Q: A tryptophan sits on one of the strands at this site on YoeB, an endoribonuclease from Lactobacillales. The binder is a helical miniprotein of 93 residues.

The target: MSDEWVVRVHKEVKKKHIPLLEKVNLLTDYDEVIEILKRNPFTRVRNFEKLNPKHKEIFSMRINSKHRVVYTVDKKSKIVKVWAAWSHYENNVPR

The starting binder: SDQLRRDFLNLKAEAEETRRRTEEEIARGAEDRAALERLGDRLGIIRLIALIFLHDIEQGAPVEGPEEIKKIYRDIMREADEVRAKKRAALAQ

This is the structural model for those sequences.
């Protein structure tokens, strides 16, 4: 049977996106996505989508209607890397 | 290669700038906010794809040229023009 996947989170997500998600009370939903990724990153839930270009194994799952977790999958190593967890549109919060 | 890196850096910069302009349009109270938010999300995905390719280049992994991603970006821009055209037509009614 399929084993668990290791989920690695990009430092921008840890430093920037997670604090923003916490401020808007979406951290629980983010954590649910991470648990899904650990079990099976191809689960068709939360508006699962494979992104272009299809051969790069880039996927997303929604946290809510605005935000999504964008991740890549390396099947050989069974590693999932999370690149974003905050809406790309709203990443331009004034800084 | 230096050219490949420059191509993806340029694509990333274009996507970031276009996303910034889209966010300004939404902040001005654009009536088709949902469509513009989806456009911004797609532009952010182009940025992330370019970043992933840049990371792969630095790790010495095989990387294709940017032409497929550039085509996707051009399609996004064409769709953005269509959204703006529909908005102008609706306001002229």
């Amino acid at each position: 049977m399929s084993d668990e996947w290791v989920v690695r989170v990009h430092k921008e997500v840890k430093k920037k996106h997670i604090p923003l998600l916490e401020k808007v009370n979406l951290l629980t939903d983010y954590d649910e996505v991470i648990e899904i990724l650990k079990r099976n990153p191809f689960t068709r839930v939360r508006n699962f989508e494979k992104l272009n270009p299809k051969h790069k194994e880039i996927f997303s799952m929604r946290i809510n209607s605005k935000h999504r977790v964008v991740y890549t999958v390396d099947k050989k190593s069974k590693i999932v890397k999370v690149w974003a967890a905050w809406s790309h549109y709203e990443n331009n919060v004034p800084r | 290669s230096d050219q490949l890196r420059r191509d993806f850096l340029n694509l990333k910069a274009e996507a970031e700038e276009t996303r910034r302009r889209t966010e300004e349009e939404i902040a001005r109270g654009a009536e088709d906010r949902a469509a513009l938010e989806r456009l911004g999300d797609r532009l952010g995905i182009i940025r992330l794809i370019a970043l992933i390719f840049l990371h792969d280049i630095e790790q010495g992994a095989p990387v294709e040229g940017p032409e497929e991603i550039k085509k996707i970006y051009r399609d996004i821009m064409r769709e953005a023009d269509e959204v703006r055209a529909k908005k102008r037509a609706a306001l002229a009614q």

What kind of evidence is there for comparing its variants?

A: Every structure and outcome here reflects a computed view of the interface, and none is a laboratory measurement. Each round edits the current lead, initially the starting binder.

Q: Do Arg20→Thr and Glu23→Lys, in the binder's first helix, leave binding intact?

A: Yes, predicted binding is essentially untouched. One edit removes a positive charge and the other reverses a negative one, but neither design docks convincingly. The starting binder stays.

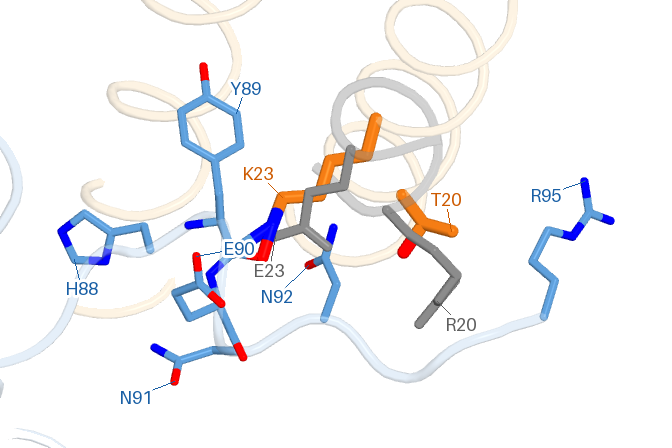
Arg20→Thr and Glu23→Lys with target His88, Tyr89 and Glu90, showing old side chains in gray, new ones in orange and target residues in blue. Here and below, any dashes link polar atoms that lie close in one sampled model; the text counts only contacts that most of the models share.

Q: Does Ile26→Leu, in the same helix, reduce the hold on the target?

A: No, the modelled hold is unaffected, and the edit is dropped. It only moves a branch in a hydrophobic side chain, and the binder's placement remains uncertain.

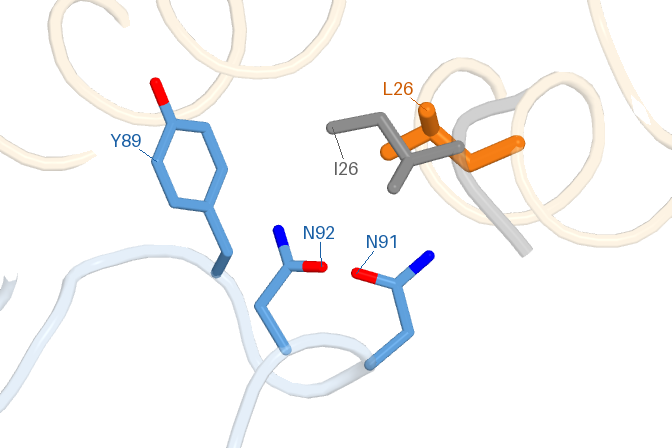
Ile26→Leu with target Tyr89, Asn91 and Asn92.

Q: Is Arg20→Thr an upgrade when joined by Leu48→Asp and Phe53→Val in helix 2?

A: No, it is a predicted downgrade. Helix 2 loses hydrophobic surface and gains a charge, which may matter, but there are no reliable contacts to explain the loss.

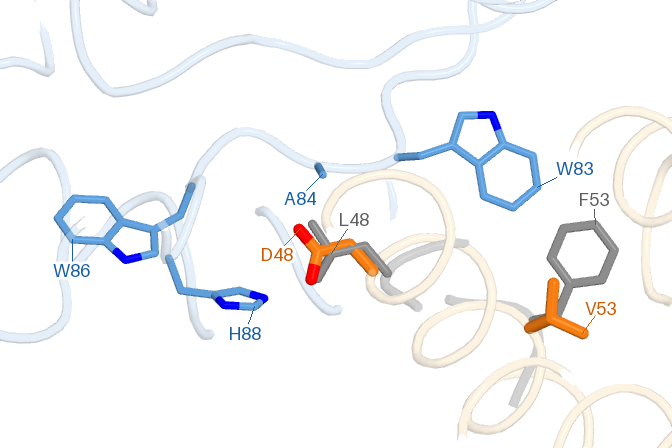
Leu48→Asp and Phe53→Val, with the old binder overlaid on the new pose, and target Trp83, Ala84 and His88.

Q: Does binding survive Ile26→Tyr in helix 1?

A: Yes, it is computed to be much the same, so the current lead stands. An aromatic ring here does no more than leucine to settle the binder on the target.

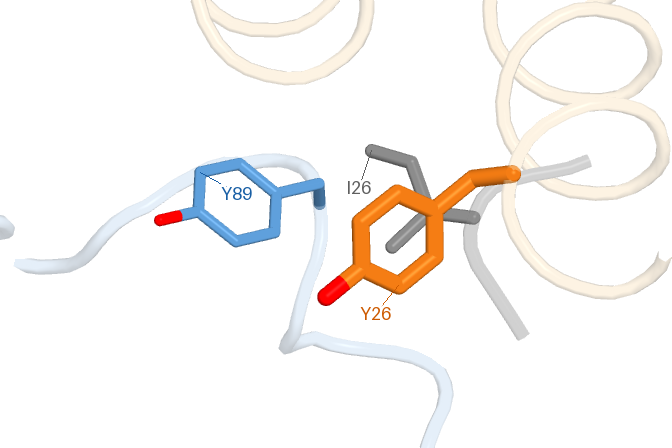
Ile26→Tyr with target Tyr89.

Q: Do Ile26→Val and, in helix 2, Ile52→Ala loosen the hold?

A: Yes, the predicted hold is reduced. Both edits trim hydrophobic side chains. Position 26 tolerates other replacements, which casts suspicion on Ala52, but that edit is not isolated and neither design has a trustworthy pose.

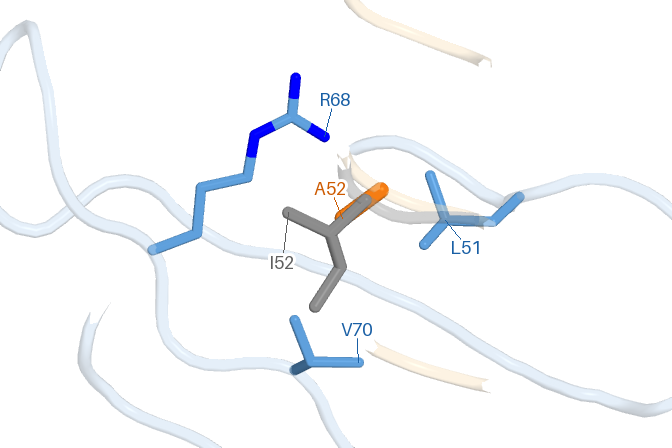
Ile52→Ala, with the old binder overlaid on the new pose, and target Leu51, Arg68 and Val70.

Q: Is Arg84→Ser, in helix 3, an upgrade?

A: Yes, a large predicted upgrade, and it becomes the current lead. The binder now takes a well-defined position, with Ser84 against Tyr89 in a target loop. The long, charged arginine plausibly obstructs an approach that little serine allows.

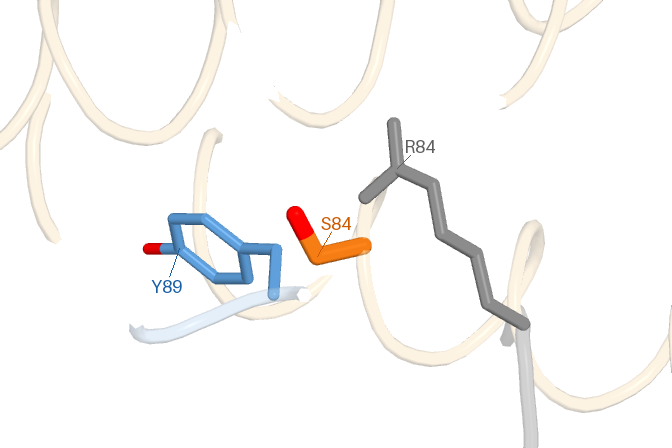
Arg84→Ser, with the old binder overlaid on the new pose, and target Tyr89.

Q: Does Arg47→Val, in helix 2, leave binding intact?

A: No, it severely impairs predicted binding. Arg47 lies against target Tyr89, whereas valine, probably too short, finds no lasting partner. The binder shifts: its Gln3 and Asp7 let go of target His55, and new contacts from its Glu64 and Ile69 do not compensate.

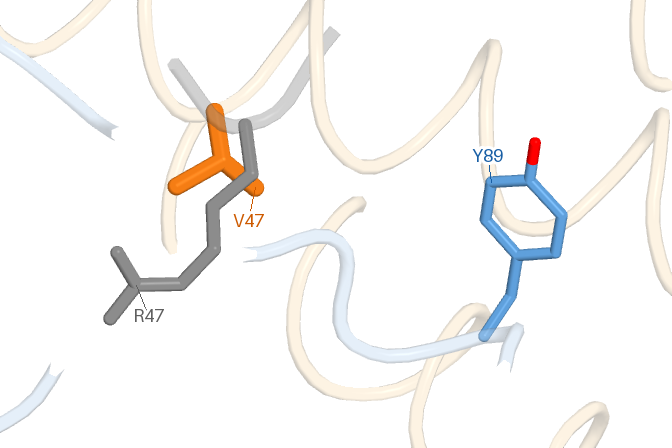
Arg47→Val with target Tyr89.

Q: Do His55→Glu in helix 2, with Asp81→Tyr and Ser84→Ile in helix 3, weaken the hold?

A: Yes, the modelled hold is greatly reduced. In the current lead, binder His55 rests on target Trp83, while Asp81 hydrogen-bonds to target Tyr89 and Ser84 touches that same tyrosine. With all three replaced, the pose becomes uncertain, and the blame cannot be divided.

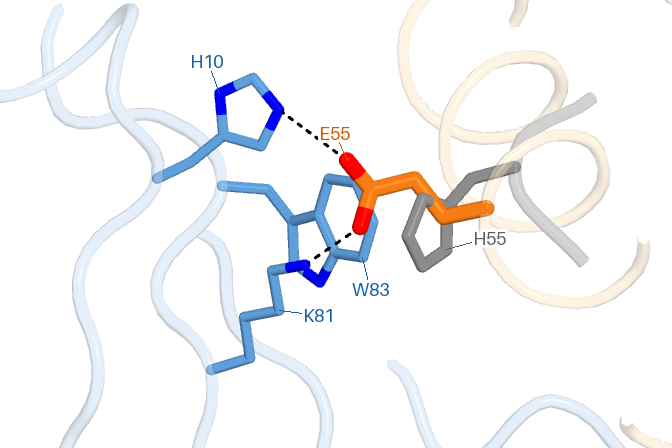
Binder His55→Glu with target His10, Lys81 and Trp83.

Q: Are Glu37→His in helix 2 and Ser84→Phe a step up?

A: No, they are a long step down in the predictions, with no dependable docking left. Glu37 only grazes target Asn91, so crowding at position 84 is the likelier cause. That would fit the arginine and isoleucine variants too, though phenylalanine is not tested alone.

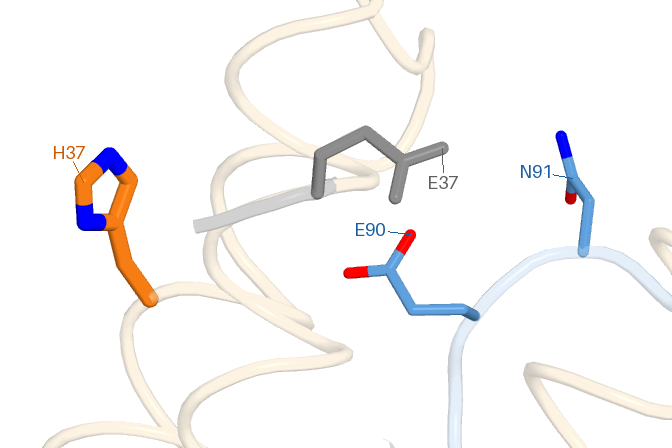
Glu37→His, with the variant overlaid on the earlier pose, and target Glu90 and Asn91.

Q: Does binding withstand Asp41→Ala and Leu48→Pro in helix 2, plus Arg88→Pro in helix 3?

A: Yes, predicted binding is about the same, and the current lead stays. Pro48 keeps leucine's contacts with target Val70 and Ala84 but loses Trp83; the other two positions only brush the target. Proline usually strains helices, but the shifted pose may compensate with new contacts, including a salt bridge from binder Arg47 to target Glu12.

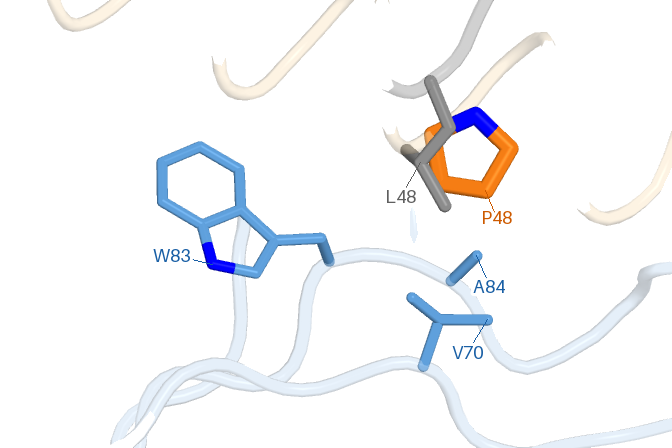
Leu48→Pro with target Val70, Trp83 and Ala84.

Q: Does Leu48→Phe reduce the hold?

A: No, the predicted hold becomes firmer, and the edit is kept. The ring retains target Ala84 and trades Val70 and Trp83 for His17 and His88. Some benefit may be indirect, since binder Arg47 gains a salt bridge to target Glu12 and a hydrogen bond to His88, while binder Lys87 meets target Tyr89.

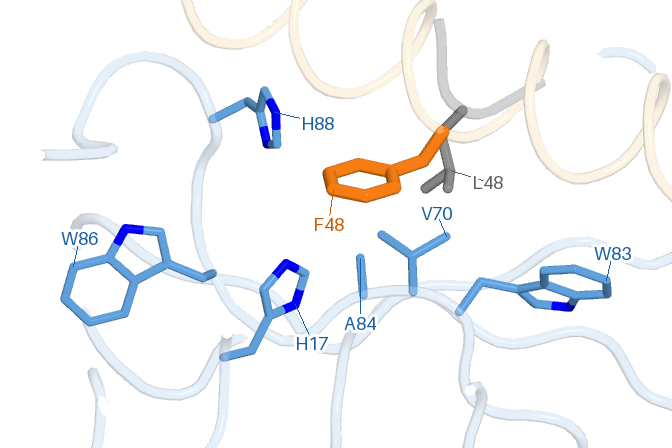
Leu48→Phe with target His17, Val70, Trp83, Ala84 and His88.

Q: Is Phe53→Leu, in helix 2, an upgrade?

A: No, it is a computed downgrade. Phenylalanine spans target Pro53 and Lys56, while the smaller leucine reaches only Lys56. The bridge from binder Arg47 to target Glu12 also disappears, and either loss could contribute.

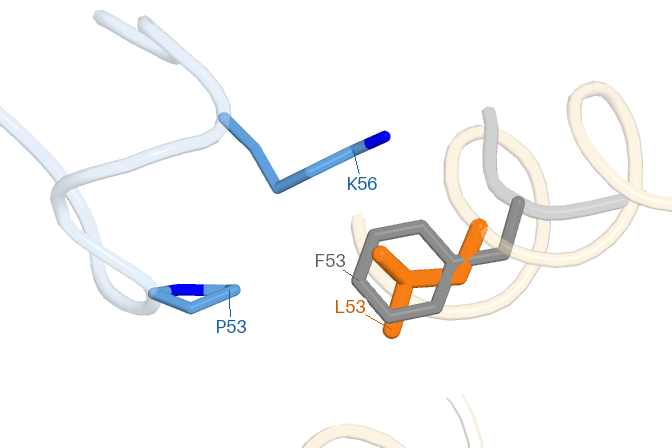
Binder Phe53→Leu with target Pro53 and Lys56.

Q: Does Asp81→Asn, in helix 3, leave binding intact?

A: No, predicted binding suffers badly. Asp81 hydrogen-bonds to target His88 in the current lead, but asparagine makes no stable contact. The pose moves, and binder Arg47 loses its bonds to target Glu12 and His88. Since the two side chains are similar in size, the negative charge seems to be what matters.

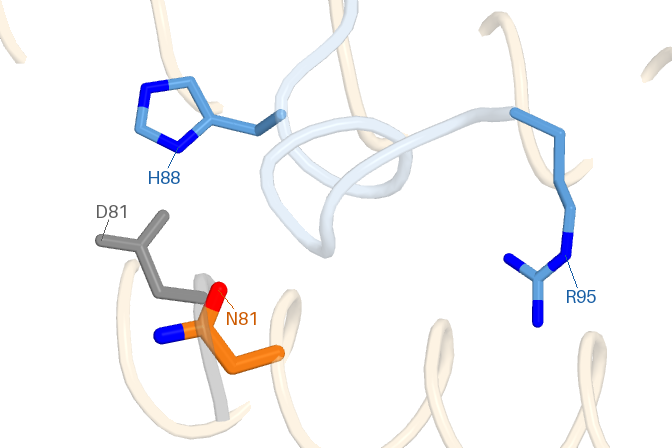
Asp81→Asn with target His88 and Arg95.

Q: Does Phe53→Leu loosen the hold when paired with Lys87→Val in helix 3?

A: No, the modelled hold is firmer, and both edits enter the current lead. Leu53 alone is unfavorable and still reaches only target Lys56, so the credit points to Val87. Like lysine, it touches target Tyr89, but its compact, uncharged surface may suit the ring better. Binder Leu91 joins it there, and binder Asp7 settles against target Pro53 and His55.

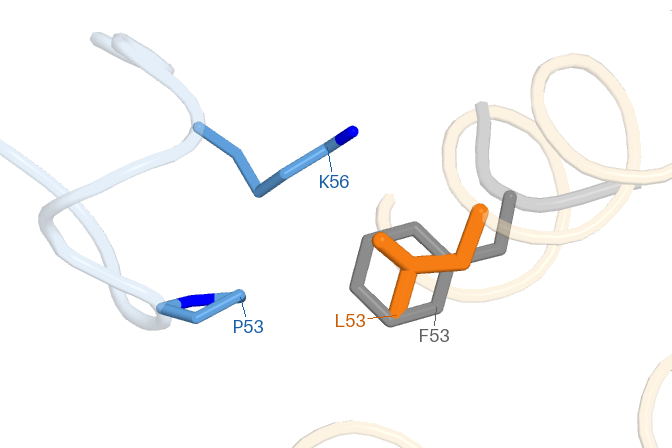
Binder Phe53→Leu in the paired variant, with target Pro53 and Lys56.

Q: Are Ile49→Val in helix 2 and Ala85→Phe in helix 3 an upgrade?

A: No, they are a sideways move in the predictions and are not kept. Valine retains target Ile58 but gives up target Leu51, while position 85 has no consistent partner with either side chain.

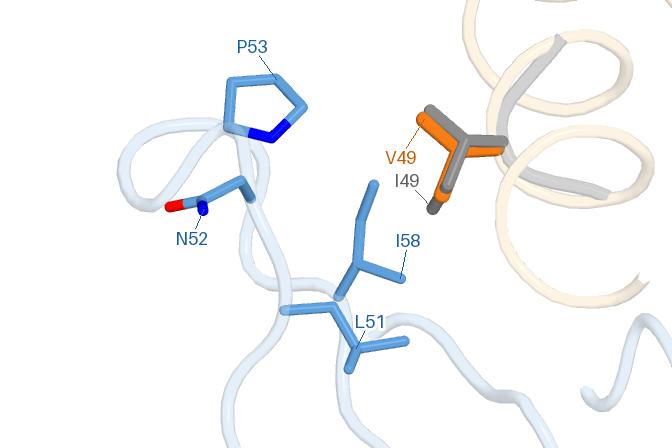
Ile49→Val with target Leu51, Asn52, Pro53 and Ile58.

Q: Do Glu37→Met and Asp81→Phe preserve binding?

A: No, they impair predicted binding. Position 37 loses a faint touch on target Tyr89, and position 81 exchanges its hydrogen bond to target His88 for packing against Val93. The binder shifts and its Arg47 salt bridge breaks, echoing the asparagine variant, although Met37 may contribute.

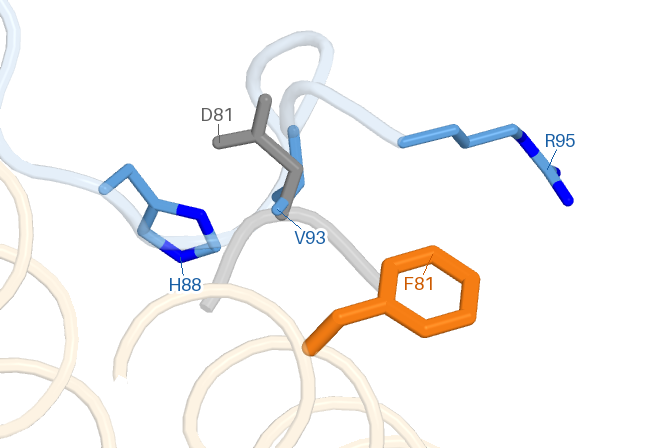
Asp81→Phe with target His88, Val93 and Arg95.

Q: Do Ile45→Arg and Arg47→Ala, both in helix 2, reduce the hold?

A: Yes, the computed hold falls sharply. Arg45 keeps isoleucine's contacts with target Leu51 and Arg68 and pairs with target Glu49, but brings its positive charge close to Arg68. Ala47 cannot bridge to target Glu12. Repulsion and the lost bridge probably outweigh the new pairing.

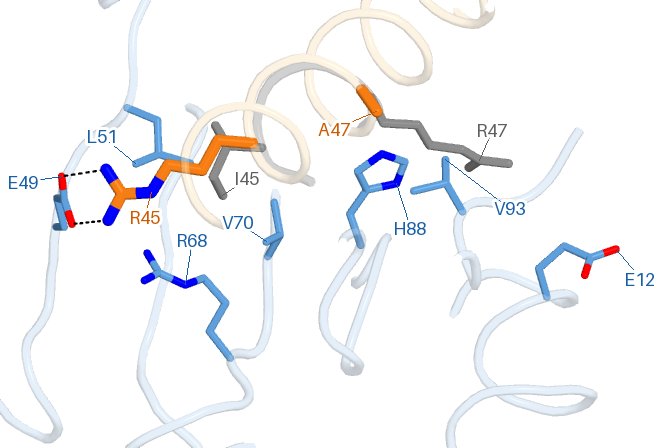
Ile45→Arg and Arg47→Ala with target Glu12, Glu49, Leu51, Arg68 and His88.

Q: Is Asp7→Val, in helix 1, an improvement?

A: No, it is a predicted downgrade. Valine still touches target Pro53 but cannot reproduce aspartate's hydrogen bond to target His55. Binder Gln3 loses its bond to that histidine too, and the Arg47 bridge goes, suggesting that Asp7 steadies more than its own surroundings.

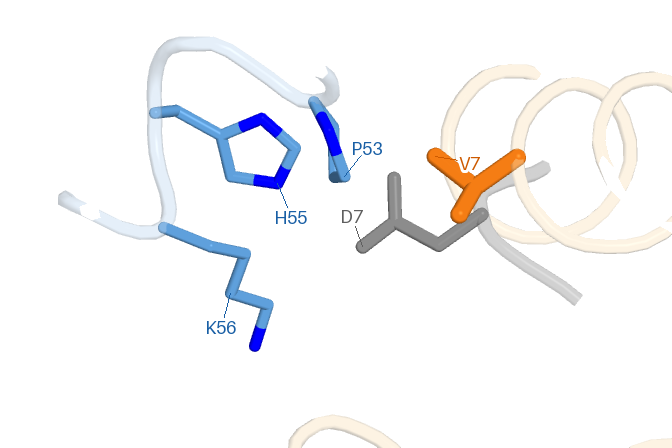
Asp7→Val with target Pro53, His55 and Lys56.

Q: Do Gly40→Asn and Phe48→Ser in helix 2, with Ala85→Leu in helix 3, leave binding intact?

A: Yes, and they improve it in the predictions, so all three are kept. Where glycine skims target Tyr89, Asn40 hydrogen-bonds to target His88. Position 48 leaves target His17 and Ala84 for Val70, and Leu85 just reaches target Asn91. The pose shifts, taking binder Val87 and Leu91 off target Tyr89. The new hydrogen bond may offset the lost packing, but no edit is isolated.

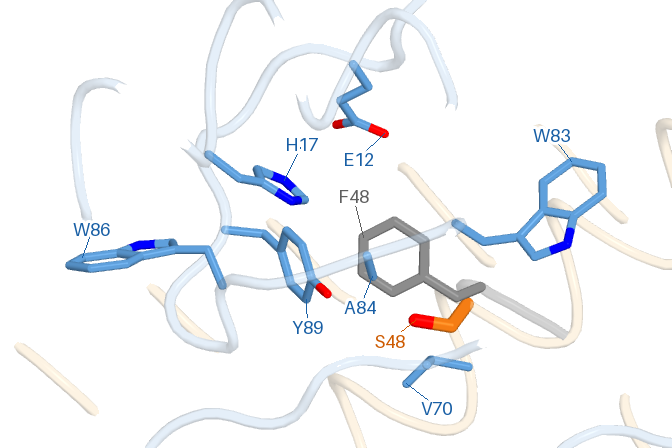
Phe48→Ser with target His17, Val70, Trp83 and Ala84.

Q: Which design comes out best overall?

A: The one carrying Gly40→Asn, Leu48→Ser, Phe53→Leu, Arg84→Ser, Ala85→Leu and Lys87→Val. It is predicted to bind far better than the starting binder, with a confidently modelled interface.

Its sequence: SDQLRRDFLNLKAEAEETRRRTEEEIARGAEDRAALERLNDRLGIIRSIALILLHDIEQGAPVEGPEEIKKIYRDIMREADEVSLKVRAALAQ

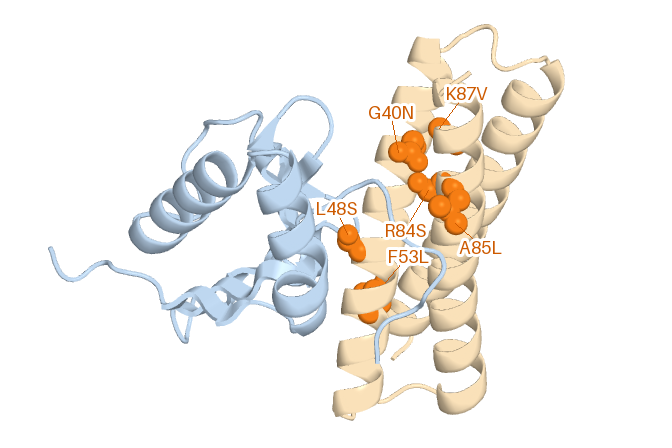
The whole final complex, with the target pale blue, the binder pale orange and side chains that differ from the start as orange spheres.

Q: What does this target want from a binder?

A: The predictions favor a largely hydrophobic face on helix 2, laid across the target's strands. Binder Ile49 and Ile52 cover target Ile58, while binder Leu51, Ile52 and His55 gather around the tryptophan, target Trp83. Complementary charges surround this patch: binder Asp41 pairs with target Arg62 and Arg68, Arg47 with target Glu12, and Asp56 with target Lys56. Of these, the long, positive side chain at 47 has the best support.

They also favor hydrogen-bonding partners for the target's histidines, with binder Asp7 at target His55 and Asn40 at target His88. On helix 3, they prefer a small residue at 84, valine over lysine at 87, and aspartate at 81, even though these are not among the final pose's steady contacts. Binder position 48 is more permissive, with both phenylalanine and serine appearing in improved designs.

The changes to avoid, as modelled, are bulk at 84, shortening Arg47, replacing Asp7 or Asp81, and probably placing a positive charge beside target Arg68.